Mutations in a minibinder against UPF0235 protein EKL02_04625 from Burkholderiales

Target sequence (possibly one domain of the protein): MSRKEGKPATACLRLQVQVMPNAKRTGVAGMHGDALKIRLQAQPVEGKANEALVRFVADALALPKSAVAVSHGATSRRKLLEIVAPGMTTESVREALLARANAE

Starting binder sequence: SNGFYIDANLEERPIKEGTLEELEAAVKEREDFLKKNPNAPEELKRSKRRMRREALEEIERRRQ

Predicted complex (target, then binder):
Amino acid sequence: MSRKEGKPATACLRLQVQVMPNAKRTGVAGMHGDALKIRLQAQPVEGKANEALVRFVADALALPKSAVAVSHGATSRRKLLEIVAPGMTTESVREALLARANAE
Amino acid sequence: SNGFYIDANLEERPIKEGTLEELEAAVKEREDFLKKNPNAPEELKRSKRRMRREALEEIERRRQ
Repeated sequence: MSRKEGKPATACLRLQVQVMPNAKRTGVAGMHGDALKIRLQAQPVEGKANEALVRFVADALALPKSAVAVSHGATSRRKLLEIVAPGMTTESVREALLARANAE
Repeated sequence: SNGFYIDANLEERPIKEGTLEELEAAVKEREDFLKKNPNAPEELKRSKRRMRREALEEIERRRQ
């Protein structure tokens, strides 16, 4: 009898973020309602803020960049990220990102 | 029937609560995502395909 190794039931998470562009440095700035506030150094130029956001979140969660996508709100400060993070919940992702708040 | 769509406030709503216009927009959003993100993880692409199918099924149900 061989043991079957199953995949996690689901790994696709949705995270609301509110982007604060033109910041002096990128970082987590707390919550606004259900949305995580994220400061970005990036200018509000086509695609650059989204790229910076994806890079920051992927790095903070130790995920490849491809595991993080902006699914809604590409031209808005309020965005929805979809994240493939096996073994995490949206709550644990928020907690991990908030732990980086006030980091220098 | 147990699926959801993303409304204008970026919130998940049950598909049964969506207007036809909202469900059609949800179908298009998922199609556009798959076209624009061919290298996305398979789990995410599978989720988008499932959600598209669920929205289409509800649209068809209302036509009957």

The site lay mainly on the target's strands, which presented nonpolar side chains (C12, A69, L80, V84) among polar and charged ones (R14, Q16, S71, H72, R78, K79, E82), with helical S66 and A67 to one side. The 64-residue binder met it with two strands, two helices and a loop, and formed salt bridges from its E12 to target R14 and from its K48 to target E82. All structures and binding effects described here were computed, and none was measured. Each trial mutated the incumbent, the best binder up to that point.

Trial 1. E29R + K48H made a far poorer predicted binder. E29, in the first helix, had rested against target H72, and K48, in the second, had paired with target E82. The mutations reversed one charge and largely removed another, but the variant could not be placed reliably on the target, leaving the cause unresolved. The starting design remained the incumbent.

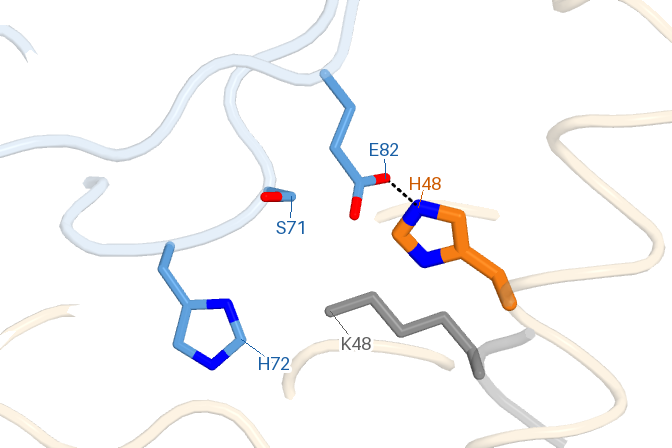
K48H near target S71, H72 and E82, with the old side chain in gray, the new one in orange and target residues in blue. Here and below, any dashes link polar atoms that lie close in one sampled model; the text counts only contacts that most of the models share.

Trial 2. With N39Y + E43D, the modelled interface deteriorated. Both positions had been peripheral, loop residue N39 grazing target S66 and second-helix E43 grazing target A11, C12 and V84. Such faint contacts did not explain the loss, and no dependable bound structure emerged to show what the bulkier ring or shorter acid did. Neither was kept.

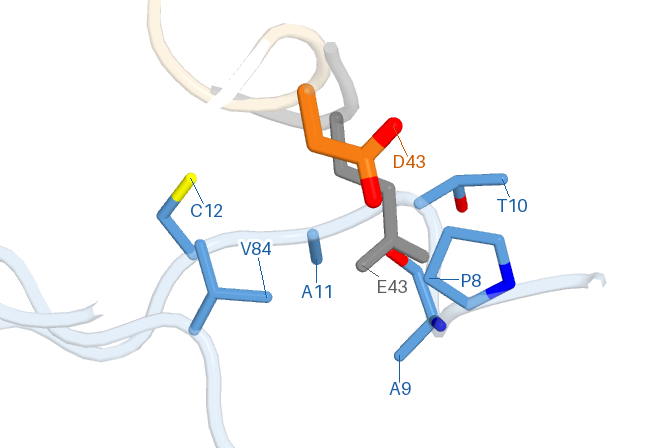
E43D near target T10, A11, C12 and V84.

Trial 3. I6M + N39R was expected to hurt binding and was discarded. I6, in the first strand, had lain against target H72 and L80. Flexible methionine may have filled that space less well than branched isoleucine, or arginine may have been unsuitable beside target S66. The binding geometry was too uncertain to decide.

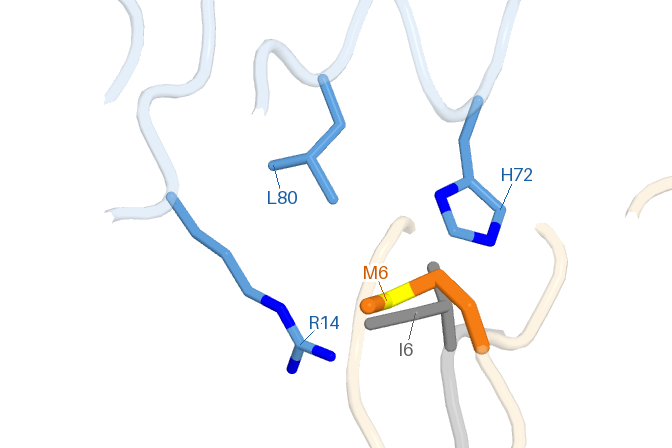
I6M near target R14, H72 and L80.

Trial 4. After F4S + L10G, the modelled interface deteriorated sharply, and the incumbent stood. F4, in the first strand, had leaned on target R14. L10, in the second, had made a backbone hydrogen bond to target Q16 and packed against target Q16, R78 and K79. No trustworthy complex was obtained, but removing two large nonpolar side chains plausibly cost buried surface, and glycine may also have loosened the strand.

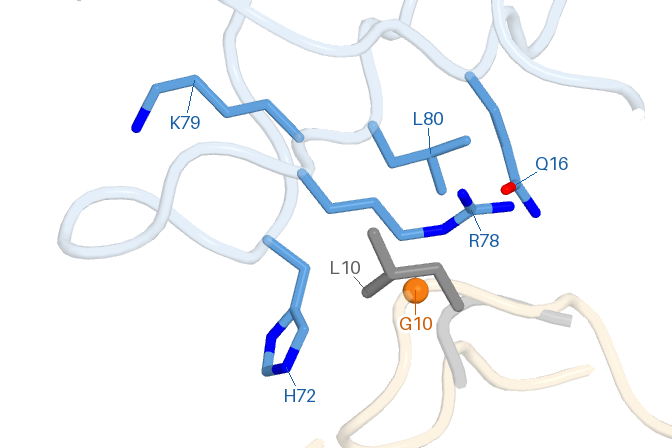
L10G near target Q16, H72, R78, K79 and L80.

Trial 5. P41N + R46V gave a better predicted binder, which became the incumbent. Loop residue P41 had touched target S66, A67 and V84. N41 kept the V84 contact and made a backbone-to-backbone hydrogen bond with target S66, possibly because asparagine offers the amide hydrogen that proline lacks. Binder E43 and L44 also settled against target V84. Position 46, in the second helix, had no persistent target contact before or after, although an indirect contribution could not be excluded.

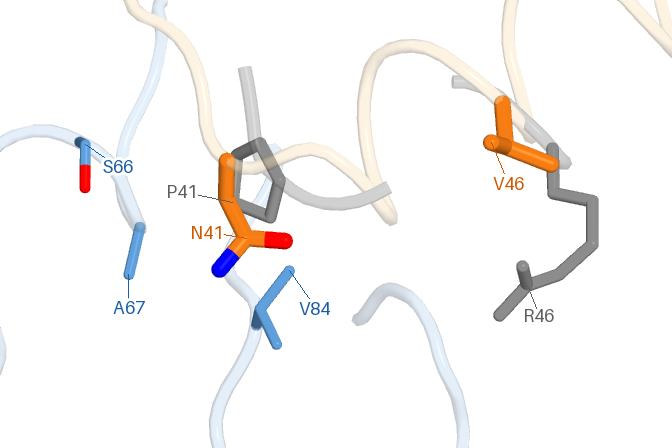
P41N + R46V, with target S66, A67 and V84.

Trial 6. With R30D + K48H, the modelled interface improved, and both mutations were carried forward. The K48 salt bridge gave way to a histidine that hydrogen-bonded to target E82 and packed against it, so a salt bridge was apparently dispensable there. Position 30, in the first helix, had no stable contact with the target in either form. K48H had also appeared in trial 1, which suggested that E29R or the earlier background caused that loss.

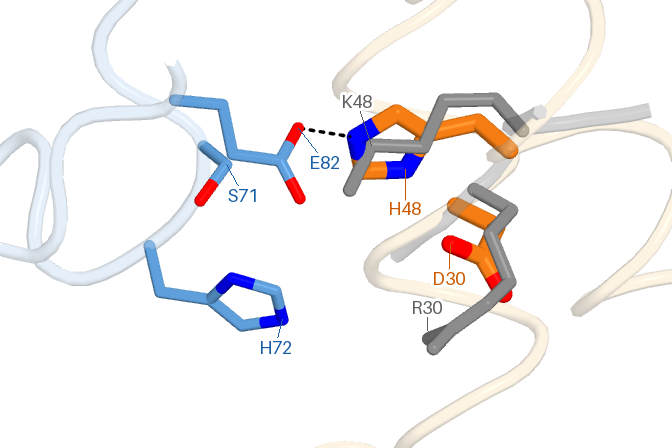
K48H + R30D, with target S71, H72 and E82.

Trial 7. F4S + L10Y was expected to help binding and produced the next incumbent. F4 had by then lost steady contact with the target, and S4 made none. Y10 kept the leucine's packing on target H72, R78, K79 and L80, lay against target Q16 in place of the backbone hydrogen bond, and hydrogen-bonded to the backbone of target R78. Binder I6 lost contact with target L80. Tyrosine probably suited this patch because its ring can cover the nonpolar stems of long side chains while its hydroxyl reaches a polar partner. Since F4S was shared with trial 4, glycine now seemed the likelier liability there.

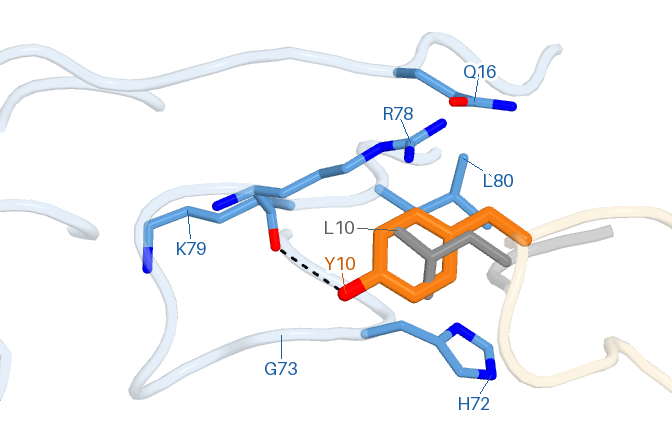
L10Y near target Q16, H72, R78, K79 and L80.

Trial 8. Y10L + E29R was a poorer predicted binder and was not retained. Leucine covered the same target residues as tyrosine, exchanging the hydrogen bond to target R78 for the earlier one to target Q16. Binder I6 regained target L80, and E43 packed on target V84. R29, however, only brushed target H72, where glutamate had packed. A positive charge may have been unwelcome near this basic patch, though the two mutations were not separated.

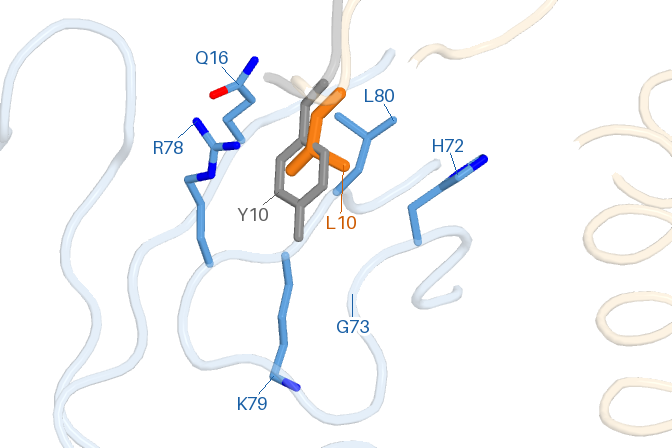
Y10L near target Q16, H72, R78, K79 and L80.

Trial 9. Under Y10H + L44V, the modelled interface deteriorated greatly, and both were dropped. H10 made a backbone hydrogen bond to target Q16 and touched target H72, G73 and R78, but no longer covered K79 or L80. In the second helix, V44 kept target C12 but traded target V84 for A69 and E82. Binder I6 shifted from target R14 to L80, and F33 lost target A69 and V70. New contacts from binder E43 to target V84 and binder S47 to target R14 did not compensate. The two smaller side chains may have let the binder slip out of position.

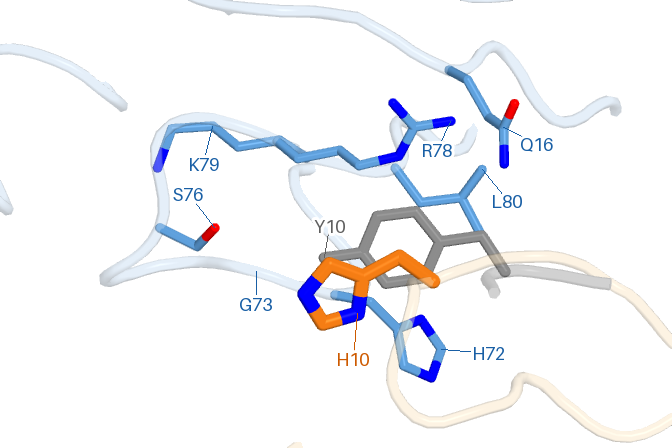
Y10H near target Q16, H72, G73, R78, K79 and L80.

Trial 10. Y10L + E43I left predicted binding about the same, so the incumbent was retained. L10 made its backbone hydrogen bond to target Q16 and packed on target Q16, R78, K79 and L80, though not H72. I43 reached target V84, where glutamate had only grazed target C12, and binder I6 regained target L80. Either leucine was nearly as suitable as tyrosine or I43 offset its cost. The former reading would point to E29R as the problem in trial 8.

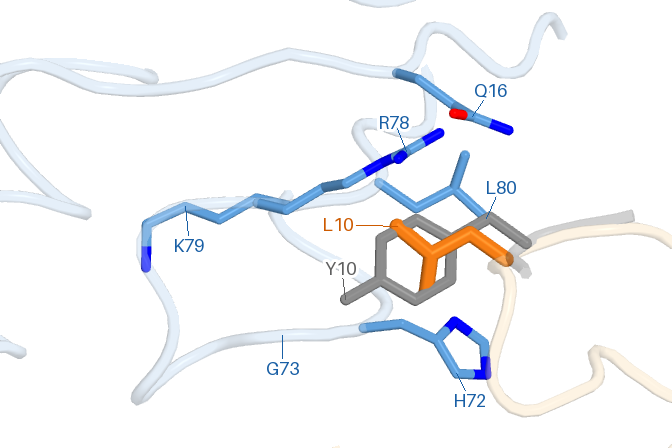
Y10L with target Q16, H72, R78, K79 and L80.

Trial 11. Y10G + N41P was expected to hurt binding severely and was rejected. G10 formed a backbone hydrogen bond to target Q16 but supplied none of the tyrosine's packing. P41 touched target S66 and V84 without the backbone hydrogen bond, and binder F33 lost target V70. Both changes removed interactions, and the result agreed with trial 4 in suggesting that position 10 needed a substantial side chain.

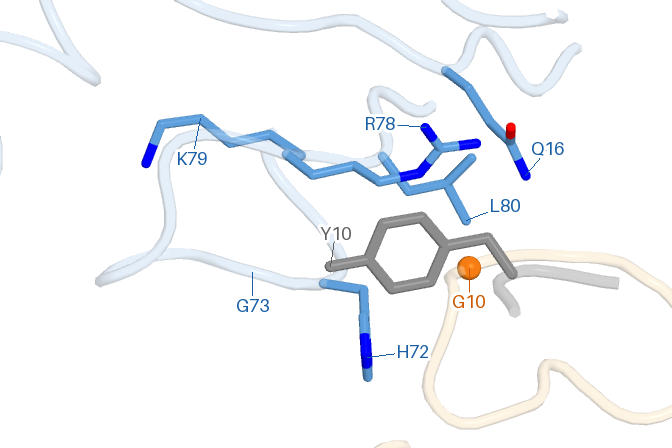
Y10G near target Q16, H72, R78, K79 and L80.

Trial 12. F33L + H48W yielded a poorer predicted binder, leaving the incumbent in place. F33, in the first helix, had spanned target A69, V70 and S71, whereas leucine reached only S71. W48 still hydrogen-bonded to target E82 but packed on target A69 instead of E82. The broad phenyl ring may have covered this stretch of small side chains in a way that leucine and tryptophan together could not.

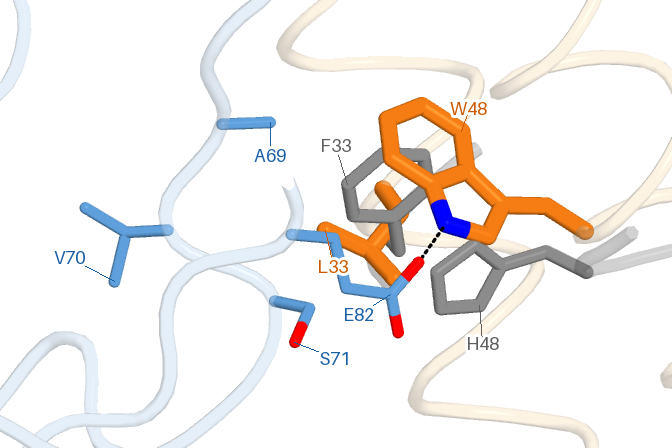
F33L + H48W, with target A69, V70, S71 and E82.

Trial 13. With A40H + L44K, the modelled interface deteriorated markedly, and neither was adopted. Loop residue A40 had scarcely met target S66, while H40 hydrogen-bonded to its backbone and packed on target A67, V68 and A69. K44 touched target A11, C12 and E82 but lost V84, and formed no salt bridge. Placing a charge where leucine had joined two nonpolar residues may have outweighed the added contacts, although the histidine could also have strained the loop.

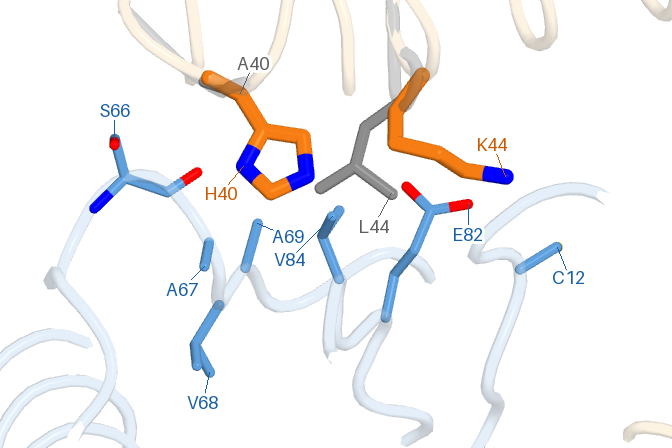
L44K + A40H, with target C12, S66, A67, V68, A69, E82 and V84.

Trial 14. N9E + E43K made no appreciable difference to the modelled interface and was not carried forward. Loop position 9 stayed at the fringe of target Q16 and R78, and the new acid formed no salt bridge. K43 packed on target V84, as I43 had. Tolerance of both charge changes was consistent with exposed positions at the rim.

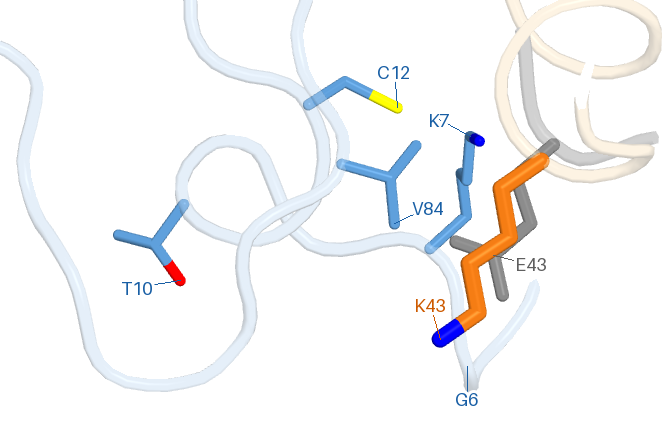
E43K near target T10, C12 and V84.

Trial 15. I6L + E43D was expected to hurt binding and was set aside. L6 touched target R14 and H72 just as isoleucine had. D43 packed against and hydrogen-bonded to target T10, and binder N9 gained a backbone hydrogen bond to target Q16. These contacts did not account for the decline. Leucine is less favorable than isoleucine in strands, and aspartate less favorable than glutamate in helices, so either might have destabilized the binder.

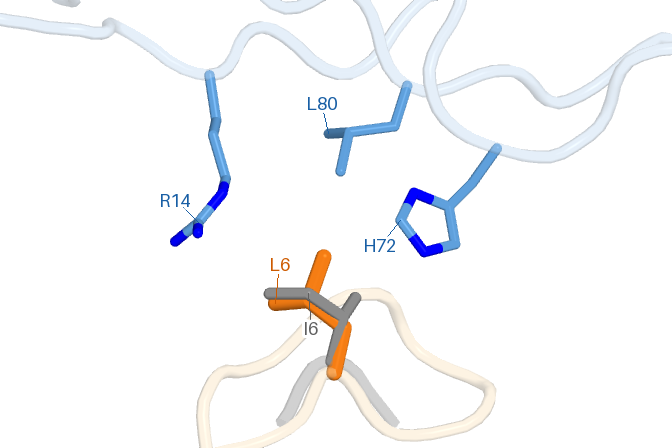
I6L near target R14, H72 and L80.

Trial 16. E29F + E43Q was a much poorer predicted binder, and the incumbent was unchanged. F29 still packed on target H72, Q43 met target V84, and binder E11 gained a hydrogen bond to target Q16, while binder F33 lost target V70. The contacts explained little of so large a decline. Because isoleucine and lysine had been tolerated at position 43, the loss of the acid or the added bulk at position 29 seemed the likelier cause.

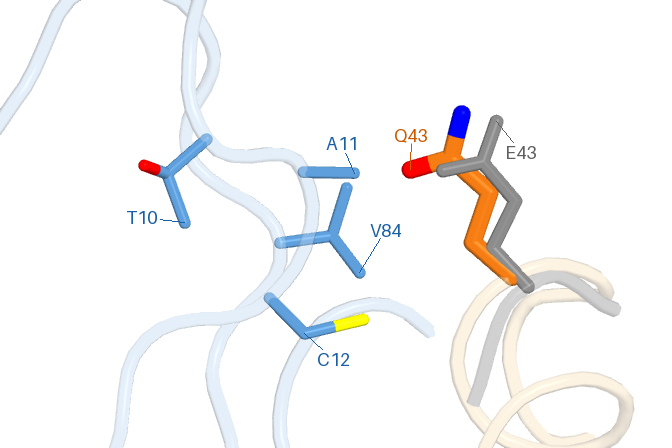
E43Q near target T10, A11, C12 and V84.

Trial 17. With Y10I + E29S, the modelled interface deteriorated, and neither mutation was kept. I10 packed on target H72, R78, K79 and L80 and made a backbone hydrogen bond to target Q16, but lost the bond to the backbone of target R78. S29 hydrogen-bonded to target H72 instead of packing on it, and binder I6 regained target L80. The loss may have reflected a preference for glutamate's length or charge, for tyrosine's ring, or both.

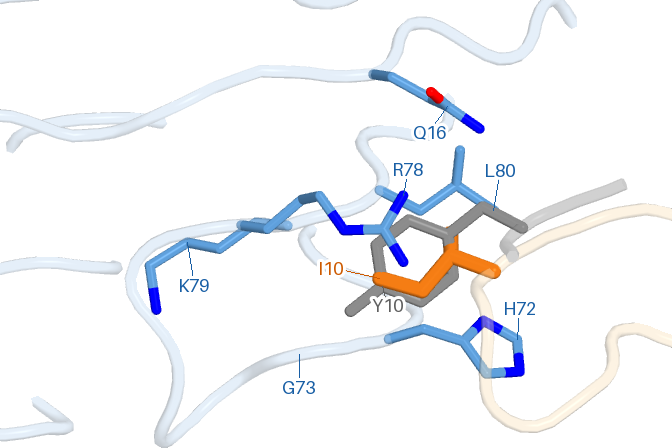
Y10I near target Q16, H72, R78, K79 and L80.

The best design overall came from trial 7. It carried F4S + L10Y + R30D + P41N + R46V + K48H and was a far better predicted binder than the starting design, with a confidently modelled interface.

Final binder sequence: SNGSYIDANYEERPIKEGTLEELEAAVKEDEDFLKKNPNANEELKVSHRRMRREALEEIERRRQ

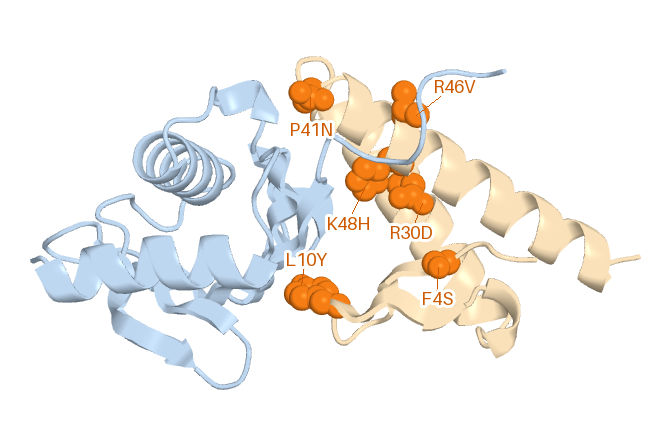
The whole final complex, with the target in pale blue, the binder in pale orange and side chains that differ from the start as orange spheres.

Mutations were always tested in pairs, so preferences at single positions remained inferences. On the binder's strands, the predictions favored a large side chain at position 10 to cover target Q16, H72, R78, K79 and L80, with tyrosine adding a hydrogen bond and leucine a possible alternative. They also favored I6 against target R14 and H72. Binder E12, never varied, kept its salt bridge to target R14. On the helices and loop, they favored glutamate at 29 beside target H72, phenylalanine at 33 across target A69 to S71, asparagine at 41 bonding to the backbone of target S66, leucine at 44 on target C12 and V84, and histidine at 48 bonding to target E82.

The predictions argued against glycine or histidine at binder position 10, replacing E29, shrinking F33, proline at 41, aspartate at 43, and a smaller or charged residue at 44. Positions 4, 9 and otherwise 43 appeared more permissive. Overall, they favored well-fitted packing supported by hydrogen bonds, while extra contacts at the rim brought no evident benefit.